Target: dihydrofolate reductase (DHFR), a bacterial enzyme

Target sequence: MLVSIIVAASENNVIGINNMLPWRLSTDLKYFKSTTLGKPIVMGRKTFESLGKPLPGRPNIVITRQADYQPEGVYVVGSIKEGIEKAKTFEGEELFITGGSQIFEQAWPLIERIYLTRVYAVVPGDAFFPQIDGSEFELVSDERHEADEKNEHPFSFQVWERIKY

Starting binder sequence, the first template: QDEEEELAKEFEELIEELEEALEELESGDFDKKEIAKVLMPAQSFIFNFAMEDDDDFSDELRELYYRVVDLWAELRKKLIKLLKQ

This is the structural model for those sequences.
């Protein structure tokens, strides 16, 4: 099963501020839905709590060390490796790690593909995505979108794949 | 039907809360933490509706949704600007 990240990050690698998205990108929400639908999503507890409830149409796997944390409609695991193993119990060829910052950093050695919505803006924030190293990942797709009334900034849907040596 | 009516009521309540928070921020009489407490549930509803936003819902419900998104975006943008000061 392919281990992927899906994320939206600004030019200065911001992914959030005060547990909020720093932008309105309605097209990115649709992209997130279509890309992850029917596939396992793996996230940290804080990211799940910002969602408020499980996302429909896909297995939701939440990483926490809190022993009694069991929200309705999710699978709770204690580590990223346990999250990946749980995701592999479902049918399909791909799982998505959806954040937050600490989960991305901890999962980084295991990541094979990154679906990056690159938001062409410099914004303030307190949560960050790791910088992609071009010797580690190569850009394989880049679909540019302009800002409009429902998308506050220009952005690209990028796909990066880990370079196999 | 009952599911759509309940969603519409939730969106209408959220619109009211967002409008009140925006008025407080524009008047200069605001509490940043209380405004953030309105923004977080709004963001959750926006994201969750986007994940379920199919052709099955009425135009009326979609208009309420976009109203929530517009208010959320405006309030969030103004709050972030104030946090930079």
């Amino acid at each position: 099963m392919l281990v992927s990240i899906i994320v939206a990050a600004s030019e200065n690698n911001v992914i959030g501020i005060n547990n909020m998205l720093p932008w309105r990108l309605s097209t990115d929400l649709k992209y997130f839905k279509s890309t992850t639908l029917g596939k396992p999503i793996v996230m940290g507890r804080k990211t799940f709590e910002s969602l408020g409830k499980p996302l429909p149409g896909r297995p939701n796997i939440v990483i926490t060390r809190q022993a009694d944390y069991q929200p309705e409609g999710v699978y709770v695991v204690g580590s990223i490796k346990e999250g990946i193993e749980k995701a592999k119990t479902f049918e399909g060829e791909e799982l998505f790690i959806t954040g937050g910052s600490q989960i991305f950093e901890q999962a980084w050695p295991l990541i094979e593909r990154i679906y990056l919505t690159r938001v062409y803006a410099v914004v303030p924030g307190d949560a960050f995505f790791p910088q992609i190293d071009g010797s580690e990942f190569e850009l394989v797709s880049d679909e540019r979108h302009e800002a409009d009334e429902k998308n506050e900034h220009p952005f690209s849907f990028q796909v990066w794949e880990r370079i196999k040596y | 039907q009952d599911e759509e009516e309940e969603l519409a009521k939730e969106f209408e309540e959220l619109i009211e809360e967002l409008e009140e928070a925006l008025e407080e921020l524009e008047s200069g009489d605001f509490d940043k933490k209380e405004i953030a407490k309105v923004l977080m549930p709004a963001q959750s509803f926006i994201f969750n509706f986007a994940m379920e936003d199919d052709d099955d819902f009425s135009d009326e419900l979609r208009e309420l949704y976009y109203r929530v998104v517009d208010l959320w975006a405006e309030l969030r943008k103004k709050l972030i600007k104030l946090l930079k000061q």

Every structure and outcome below is computed: the labels come from a structure prediction model's view of the interface, not from an assay, so whether any of these designs really binds is unknown.

## Step 1: A36→L + M51→Q + E52→N

With A36→L + M51→Q + E52→N, all in or just after the binder's helix 2, predicted binding is unchanged, and the template stays. A36 has no steady partner on the target, whereas L36 reaches M20. M51 lies against F32, K33, L55 and P56; Q51 keeps L55 and P56 and adds a hydrogen bond to R58. E52, in the loop after the helix, has only marginal contact with K33 and P56, and N52 does no more. A plausible reading is that the polar contact gained by Q51 offsets the hydrophobic contact lost with M51.

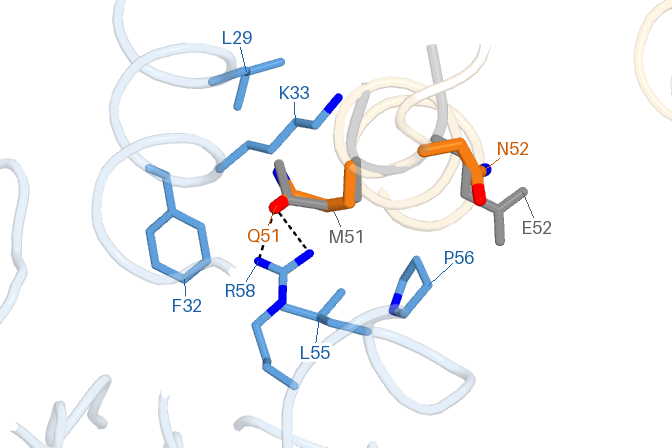
Close-up of M51→Q and E52→N, with the old side chains gray, the new ones orange and target residues, including K33, P56 and R58, blue. Only one of the repeated predictions is pictured each time, with dashes for its possible hydrogen bonds; the discussion ignores those that don't recur across predictions.

## Step 2: A50→V + M51→Q

A50→V + M51→Q is expected to leave affinity as it was, so the template is kept. On helix 2, A50 touches the target's L29; V50 also reaches K30, and its backbone hydrogen-bonds to K33. Q51 gives up F32 but keeps K33, L55 and P56, while its side chain hydrogen-bonds to R58 and to the backbone of L29. Valine is only slightly larger than alanine, which probably explains why the site accepts it.

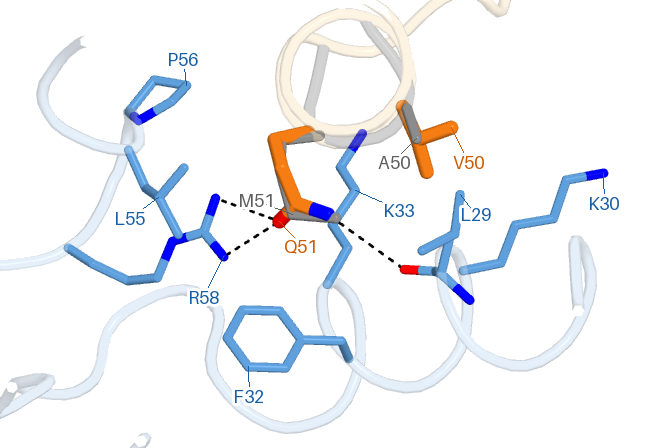
Close-up of A50→V and M51→Q beside target residues L29, K30, K33 and R58.

## Step 3: N48→L + M51→Q

No change in predicted binding follows from N48→L + M51→Q, and the template stands. N48, on helix 2, hydrogen-bonds through its side chain to the backbone of the target's L51 and rests on K53. L48 keeps only the K53 contact. Q51 again bonds to R58 and the backbone of L29. The new polar contacts at 51 may make up for the one lost at 48, though the pair cannot show this.

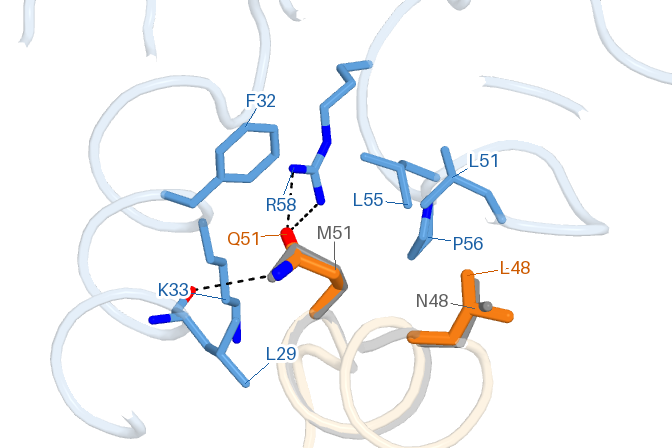
Close-up of N48→L and M51→Q beside target residues L29, L51, P56 and R58.

## Step 4: M40→A + Q43→L + Y65→S

The triple mutation M40→A + Q43→L + Y65→S is expected to reduce affinity strongly; the template is retained. In the template, the side chain of Q43 on helix 2 hydrogen-bonds to the backbone of N19 and L21 and lies against M20 and L21. M40 sits on N19, and Y65 on helix 3 only grazes L29. In the variant the binder shifts: A40 and L43 both meet L51 instead, S65 has no steady partner, and S44 loses its bond to the backbone of S50. Leucine cannot form the side-chain hydrogen bonds of Q43, a likely part of the loss, but the three mutations are not separated.

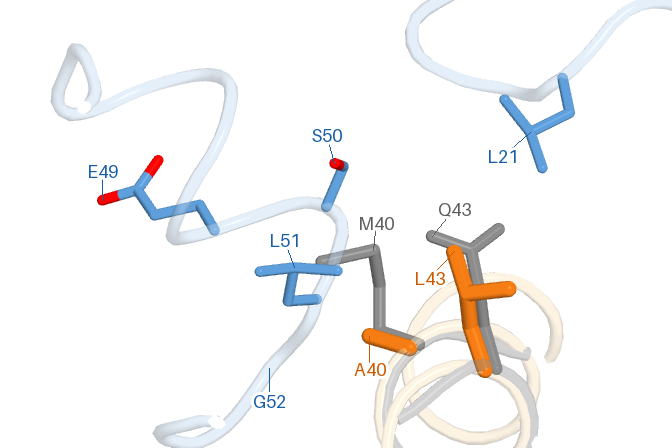
Close-up of M40→A and Q43→L near target residues L21, S50 and L51, with the old binder laid onto the new pose.

## Step 5: F47→L + R76→Y

Predicted binding is greatly reduced by F47→L + R76→Y, so the template does not change. F47, on helix 2, fills a patch made by the target's L29, F32, L51 and L55. R76, on helix 3, lies against P22 and W23, hydrogen-bonds to the backbone of W23 and forms a salt bridge with E152. The model finds no reliable placement for the variant, so its new contacts cannot be read. Tyrosine lacks arginine's positive charge and cannot replace the salt bridge, which may contribute, as may the smaller side chain at 47.

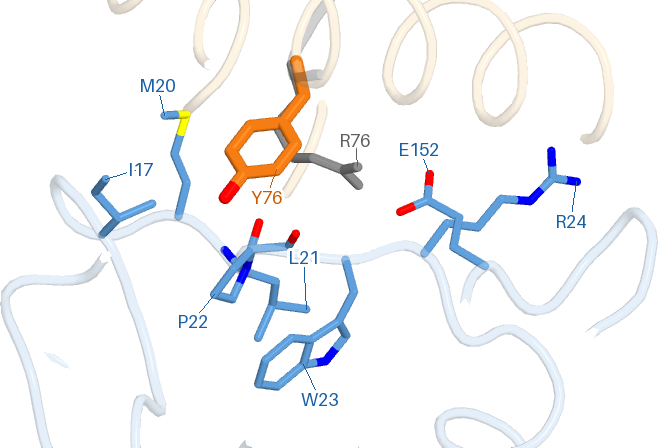
Close-up of R76→Y near target residues P22, W23 and E152, with the variant laid onto the earlier pose.

## Step 6: M40→L + I80→Q

M40→L + I80→Q leaves predicted binding unchanged, and the template remains in place. L40 keeps M40's contact with N19 and adds M20. On helix 3, I80 rests on I17 and P124, while Q80 has only slight contact with I17 and P22. The leucine's extra hydrophobic contact possibly balances what the polar glutamine gives up.

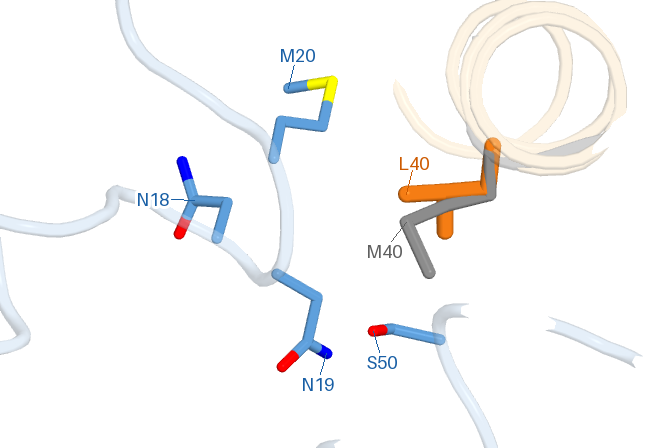
Close-up of M40→L beside target residues N18, N19 and M20.

## Step 7: D70→G + W72→G + R76→Q

Affinity is expected to fall sharply with D70→G + W72→G + R76→Q, and the template is unaltered. All three residues are on helix 3. D70 forms a salt bridge with the target's R24, W72 covers W23 and R24, and R76 pairs with E152. No dependable pose emerges for the variant. Together the mutations remove two charged partners and a large aromatic surface, a sufficient explanation in outline, but one that does not rank the three.

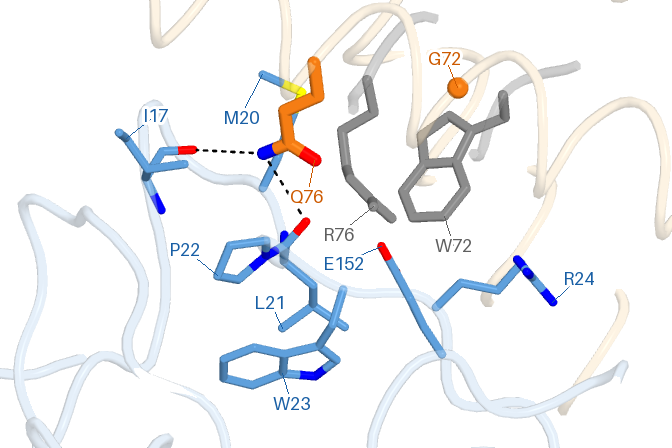
Close-up of W72→G and R76→Q near target residues W23, R24 and E152.

## Step 8: M51→Q + V69→A

For M51→Q + V69→A, predicted binding is again level with the template, which stays. Q51 exchanges contact with F32 and L55 for hydrogen bonds to R58 and the backbone of L29, still touching K33 and P56. On helix 3, V69 and A69 both rest on R24. The small side chain of alanine seems to be enough at 69.

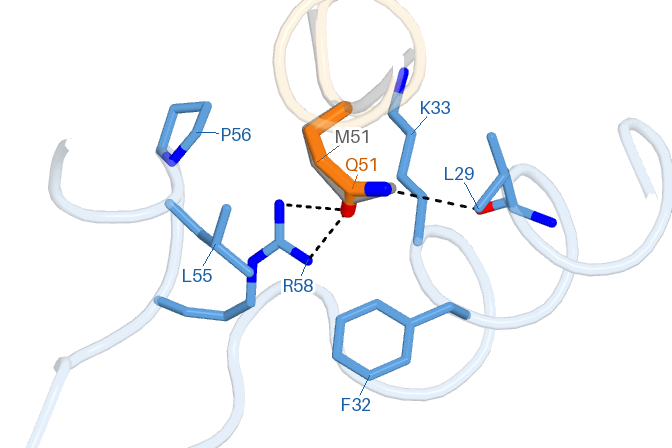
Close-up of M51→Q beside target residues L29, F32, K33 and R58.

## Step 9: Q43→H + W72→D + R76→Y

Q43→H + W72→D + R76→Y is expected to reduce affinity by a large margin, leaving the template as it was. The mutations replace Q43, which bonds to the backbone of N19 and L21; W72, which covers W23 and R24; and R76, the partner of E152. The variant has no trustworthy pose. Aspartate offers none of tryptophan's aromatic surface, and tyrosine none of arginine's charge, so several losses probably combine.

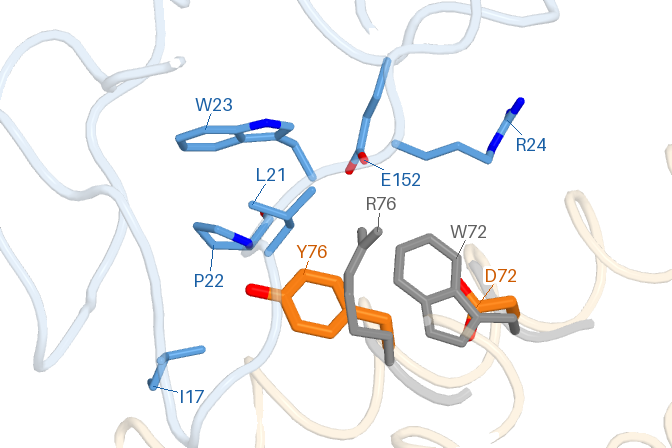
Close-up of W72→D and R76→Y near target residues W23, R24 and E152.

## Step 10: M40→L + S44→I + V69→A

Predicted binding holds steady with M40→L + S44→I + V69→A, and the template is kept. S44, on helix 2, hydrogen-bonds through its side chain to the backbone of S50. I44 cannot, but lies against L51 and G52. L40 and A69 make only light contact with N19 and R24. Hydrophobic contact at 44 may compensate for the missing hydrogen bond.

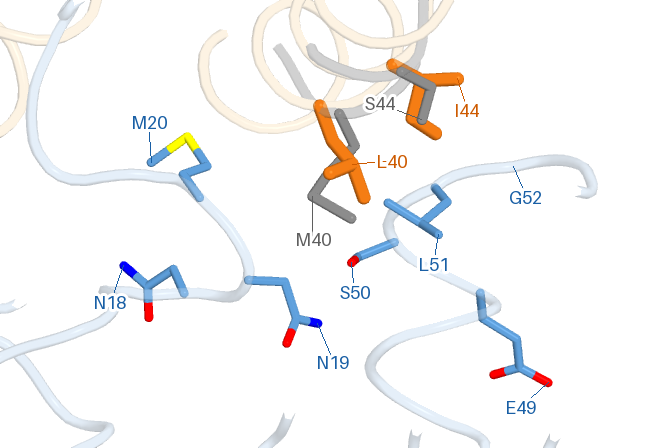
Close-up of M40→L and S44→I beside target residues N19, S50, L51 and G52.

## Step 11: M40→L + N48→L

M40→L + N48→L is expected to enhance affinity, and this design becomes the template. L40 touches both N19 and M20, where M40 met only N19. L48 loses N48's hydrogen bond to the backbone of L51 but stays on K53, and W72 now also reaches L21. Added hydrophobic contact around M20 and L21 is a reasonable explanation. Each mutation had left predictions level in other company, so the gain belongs to the pair.

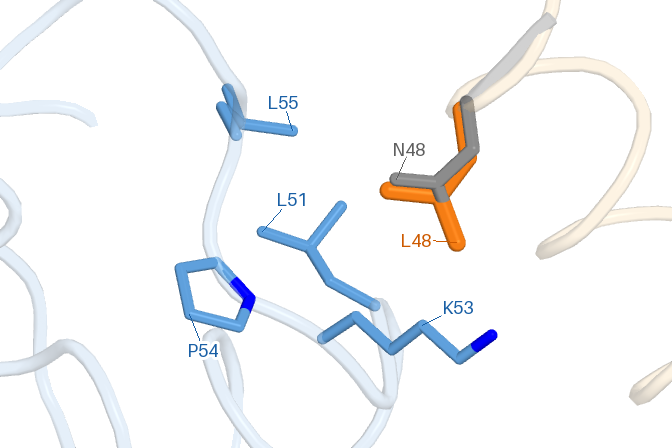
Close-up of N48→L beside target residues L51, K53 and L55.

## Step 12: A36→L + M51→Q + Y66→E

On the new template, A36→L + M51→Q + Y66→E improves predicted binding again, and the result is carried forward as the template. L36 gains contact with M20, and Q51 bonds to R58 and the backbone of L29. On helix 3, Y66 lies against K150, while E66 forms salt bridges with both R24 and K150. K32 also gains a hydrogen bond to N18, though K77 loses its salt bridge with E152. A negative side chain suits the two positive ones facing it, a likely contribution; but Y66→E is not tested alone.

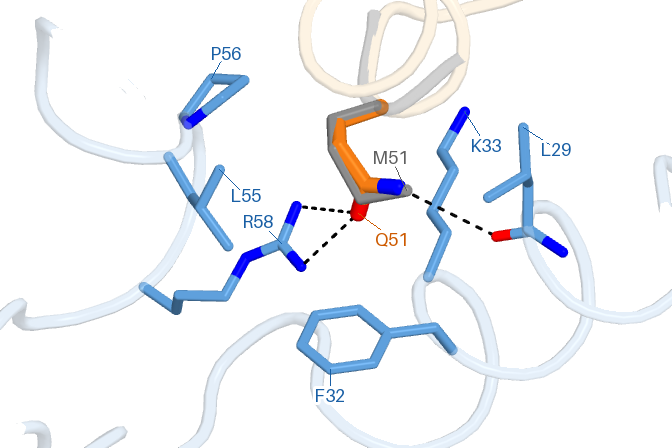
Close-up of M51→Q beside target residues L29, K33, P56 and R58.

## Step 13: A50→V + V69→A

A50→V + V69→A brings no change in predicted binding, so the step 12 design remains the template. V50 touches K30 as well as L29, while A69 has a weaker hold on R24 than V69. The backbone hydrogen bond to K33 passes from E52 to D53. These small gains and losses plausibly cancel.

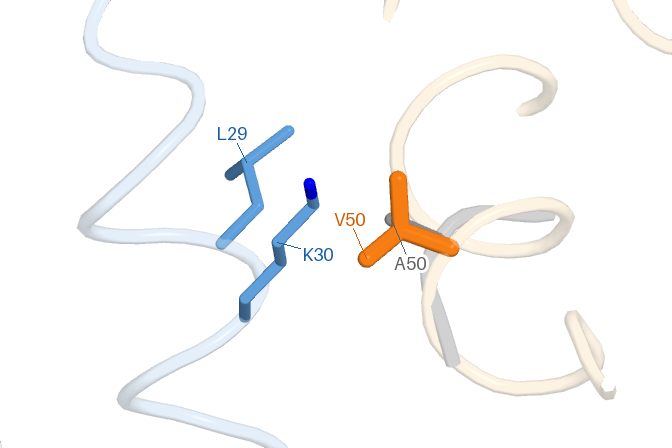
Close-up of A50→V beside target residues L29 and K30.

## Step 14: S44→T + A50→V + K84→L

Affinity is expected to stay the same with S44→T + A50→V + K84→L, and the template is not replaced. T44 keeps both the hydrogen bond to the backbone of S50 and the contact with L51. V50 adds K30, and L84, near the end of helix 3, stays on P124 as K84 does. Threonine retains serine's hydroxyl group, which fits the preserved bond.

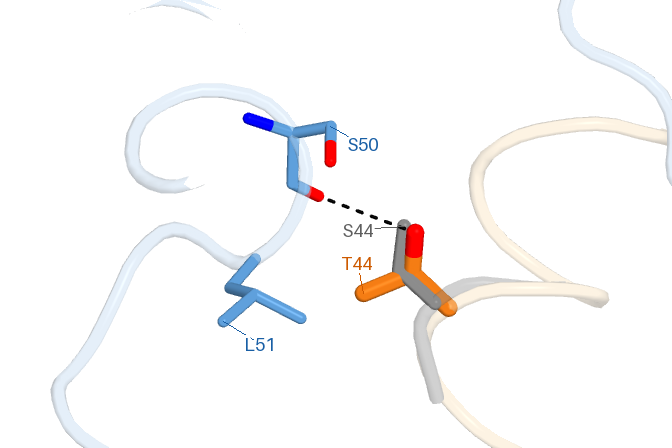
Close-up of S44→T beside target residues S50 and L51.

## Step 15: S44→T + A50→V + V69→A

Combining S44→T + A50→V + V69→A also leaves predicted binding unchanged; the template holds. T44 and V50 behave as in step 14, and A69 only brushes R24. W72 loses L21, while I80 gains P22. All three replacements are modest in size, which may be why little changes.

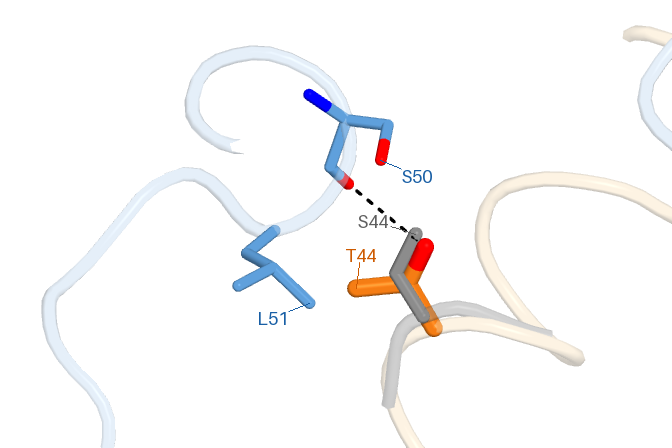
Close-up of S44→T in this combination, beside target residues S50 and L51.

## Step 16: A50→V + E52→N

With A50→V + E52→N, predicted binding does not move, and neither does the template. V50 spans L29 and K30. E52's backbone hydrogen-bonds to K33; N52 sits on P56 instead, and D53's backbone takes over the bond to K33. That substitution by a neighbor may explain the tolerance.

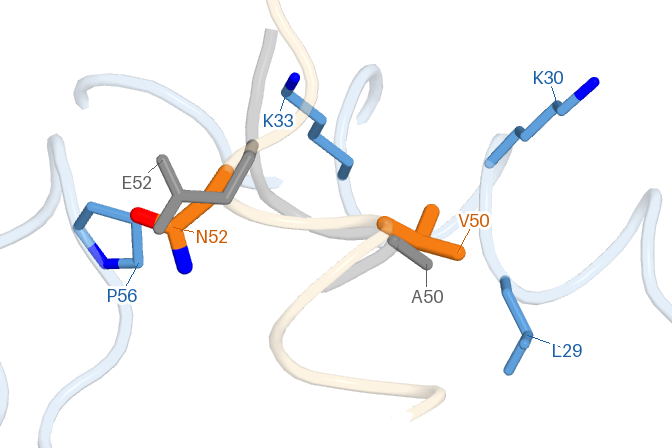
Close-up of A50→V and E52→N beside target residues L29, K30, K33 and P56.

## Step 17: A8→K + A50→V + E52→N

A8→K + A50→V + E52→N is likewise expected to leave affinity unchanged, and the template stands. Residue 8, on helix 1, has no steady target contact as alanine or as lysine. V50 and N52 make the contacts seen in step 16. A charge added away from the interface would be expected to matter little.

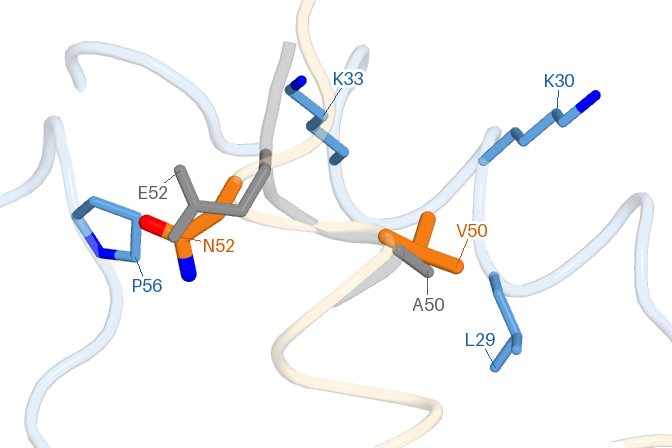
Close-up of A50→V and E52→N, with A8→K also present, beside target residues L29, K30, K33 and P56.

## The final design

The step 12 design is the best of the series, with predicted binding improved over the start. It carries A36→L, M40→L, N48→L, M51→Q and Y66→E.

Final binder sequence: QDEEEELAKEFEELIEELEEALEELESGDFDKKEILKVLLPAQSFIFLFAQEDDDDFSDELRELYERVVDLWAELRKKLIKLLKQ

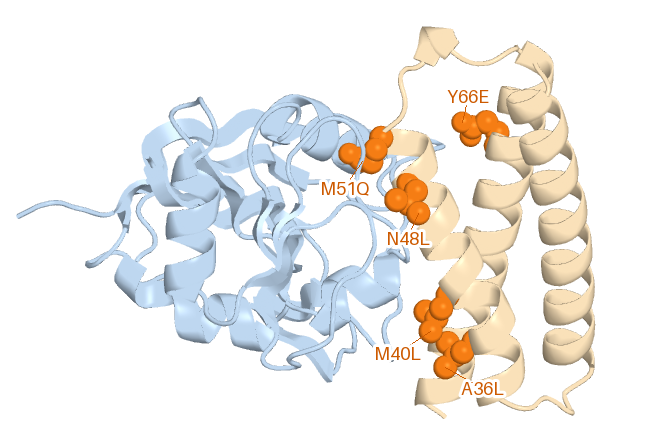
The whole final complex, with the target pale blue, the binder pale orange and the side chains that differ from the start shown as orange spheres.

## What this target wants from a binder

The predictions favor a helix 2 that sets hydrophobic side chains against the target's M20 and its L29, F32, L51 and L55 patch. Leucine suits positions 36, 39 and 40, and phenylalanine suits 47. Leucine at 48 belongs to one improving pair, but its own effect is unresolved. Q43 is best kept for its bonds to the backbone of N19 and L21: both designs that replace it fare far worse, though other mutations accompany it.

On helix 3, the predictions favor charges opposite to the target's: D70 and E66 toward R24, E66 also toward K150, and R76 toward E152. W72 adds a broad aromatic surface near R24. Every design that loses R76 is predicted to be much weaker, as are both that lose W72, but never with either changed alone. Small or oppositely charged replacements for W72, and uncharged ones for R76, are therefore poor bets.

Other positions are more forgiving. Serine, threonine and even isoleucine pass at 44, alanine or valine at 50 and 69, methionine or glutamine at 51, glutamate or asparagine at 52, and lysine or leucine at 84. These sites leave room to adjust other properties, while the predictions advise against disturbing Q43, F47, W72 and R76.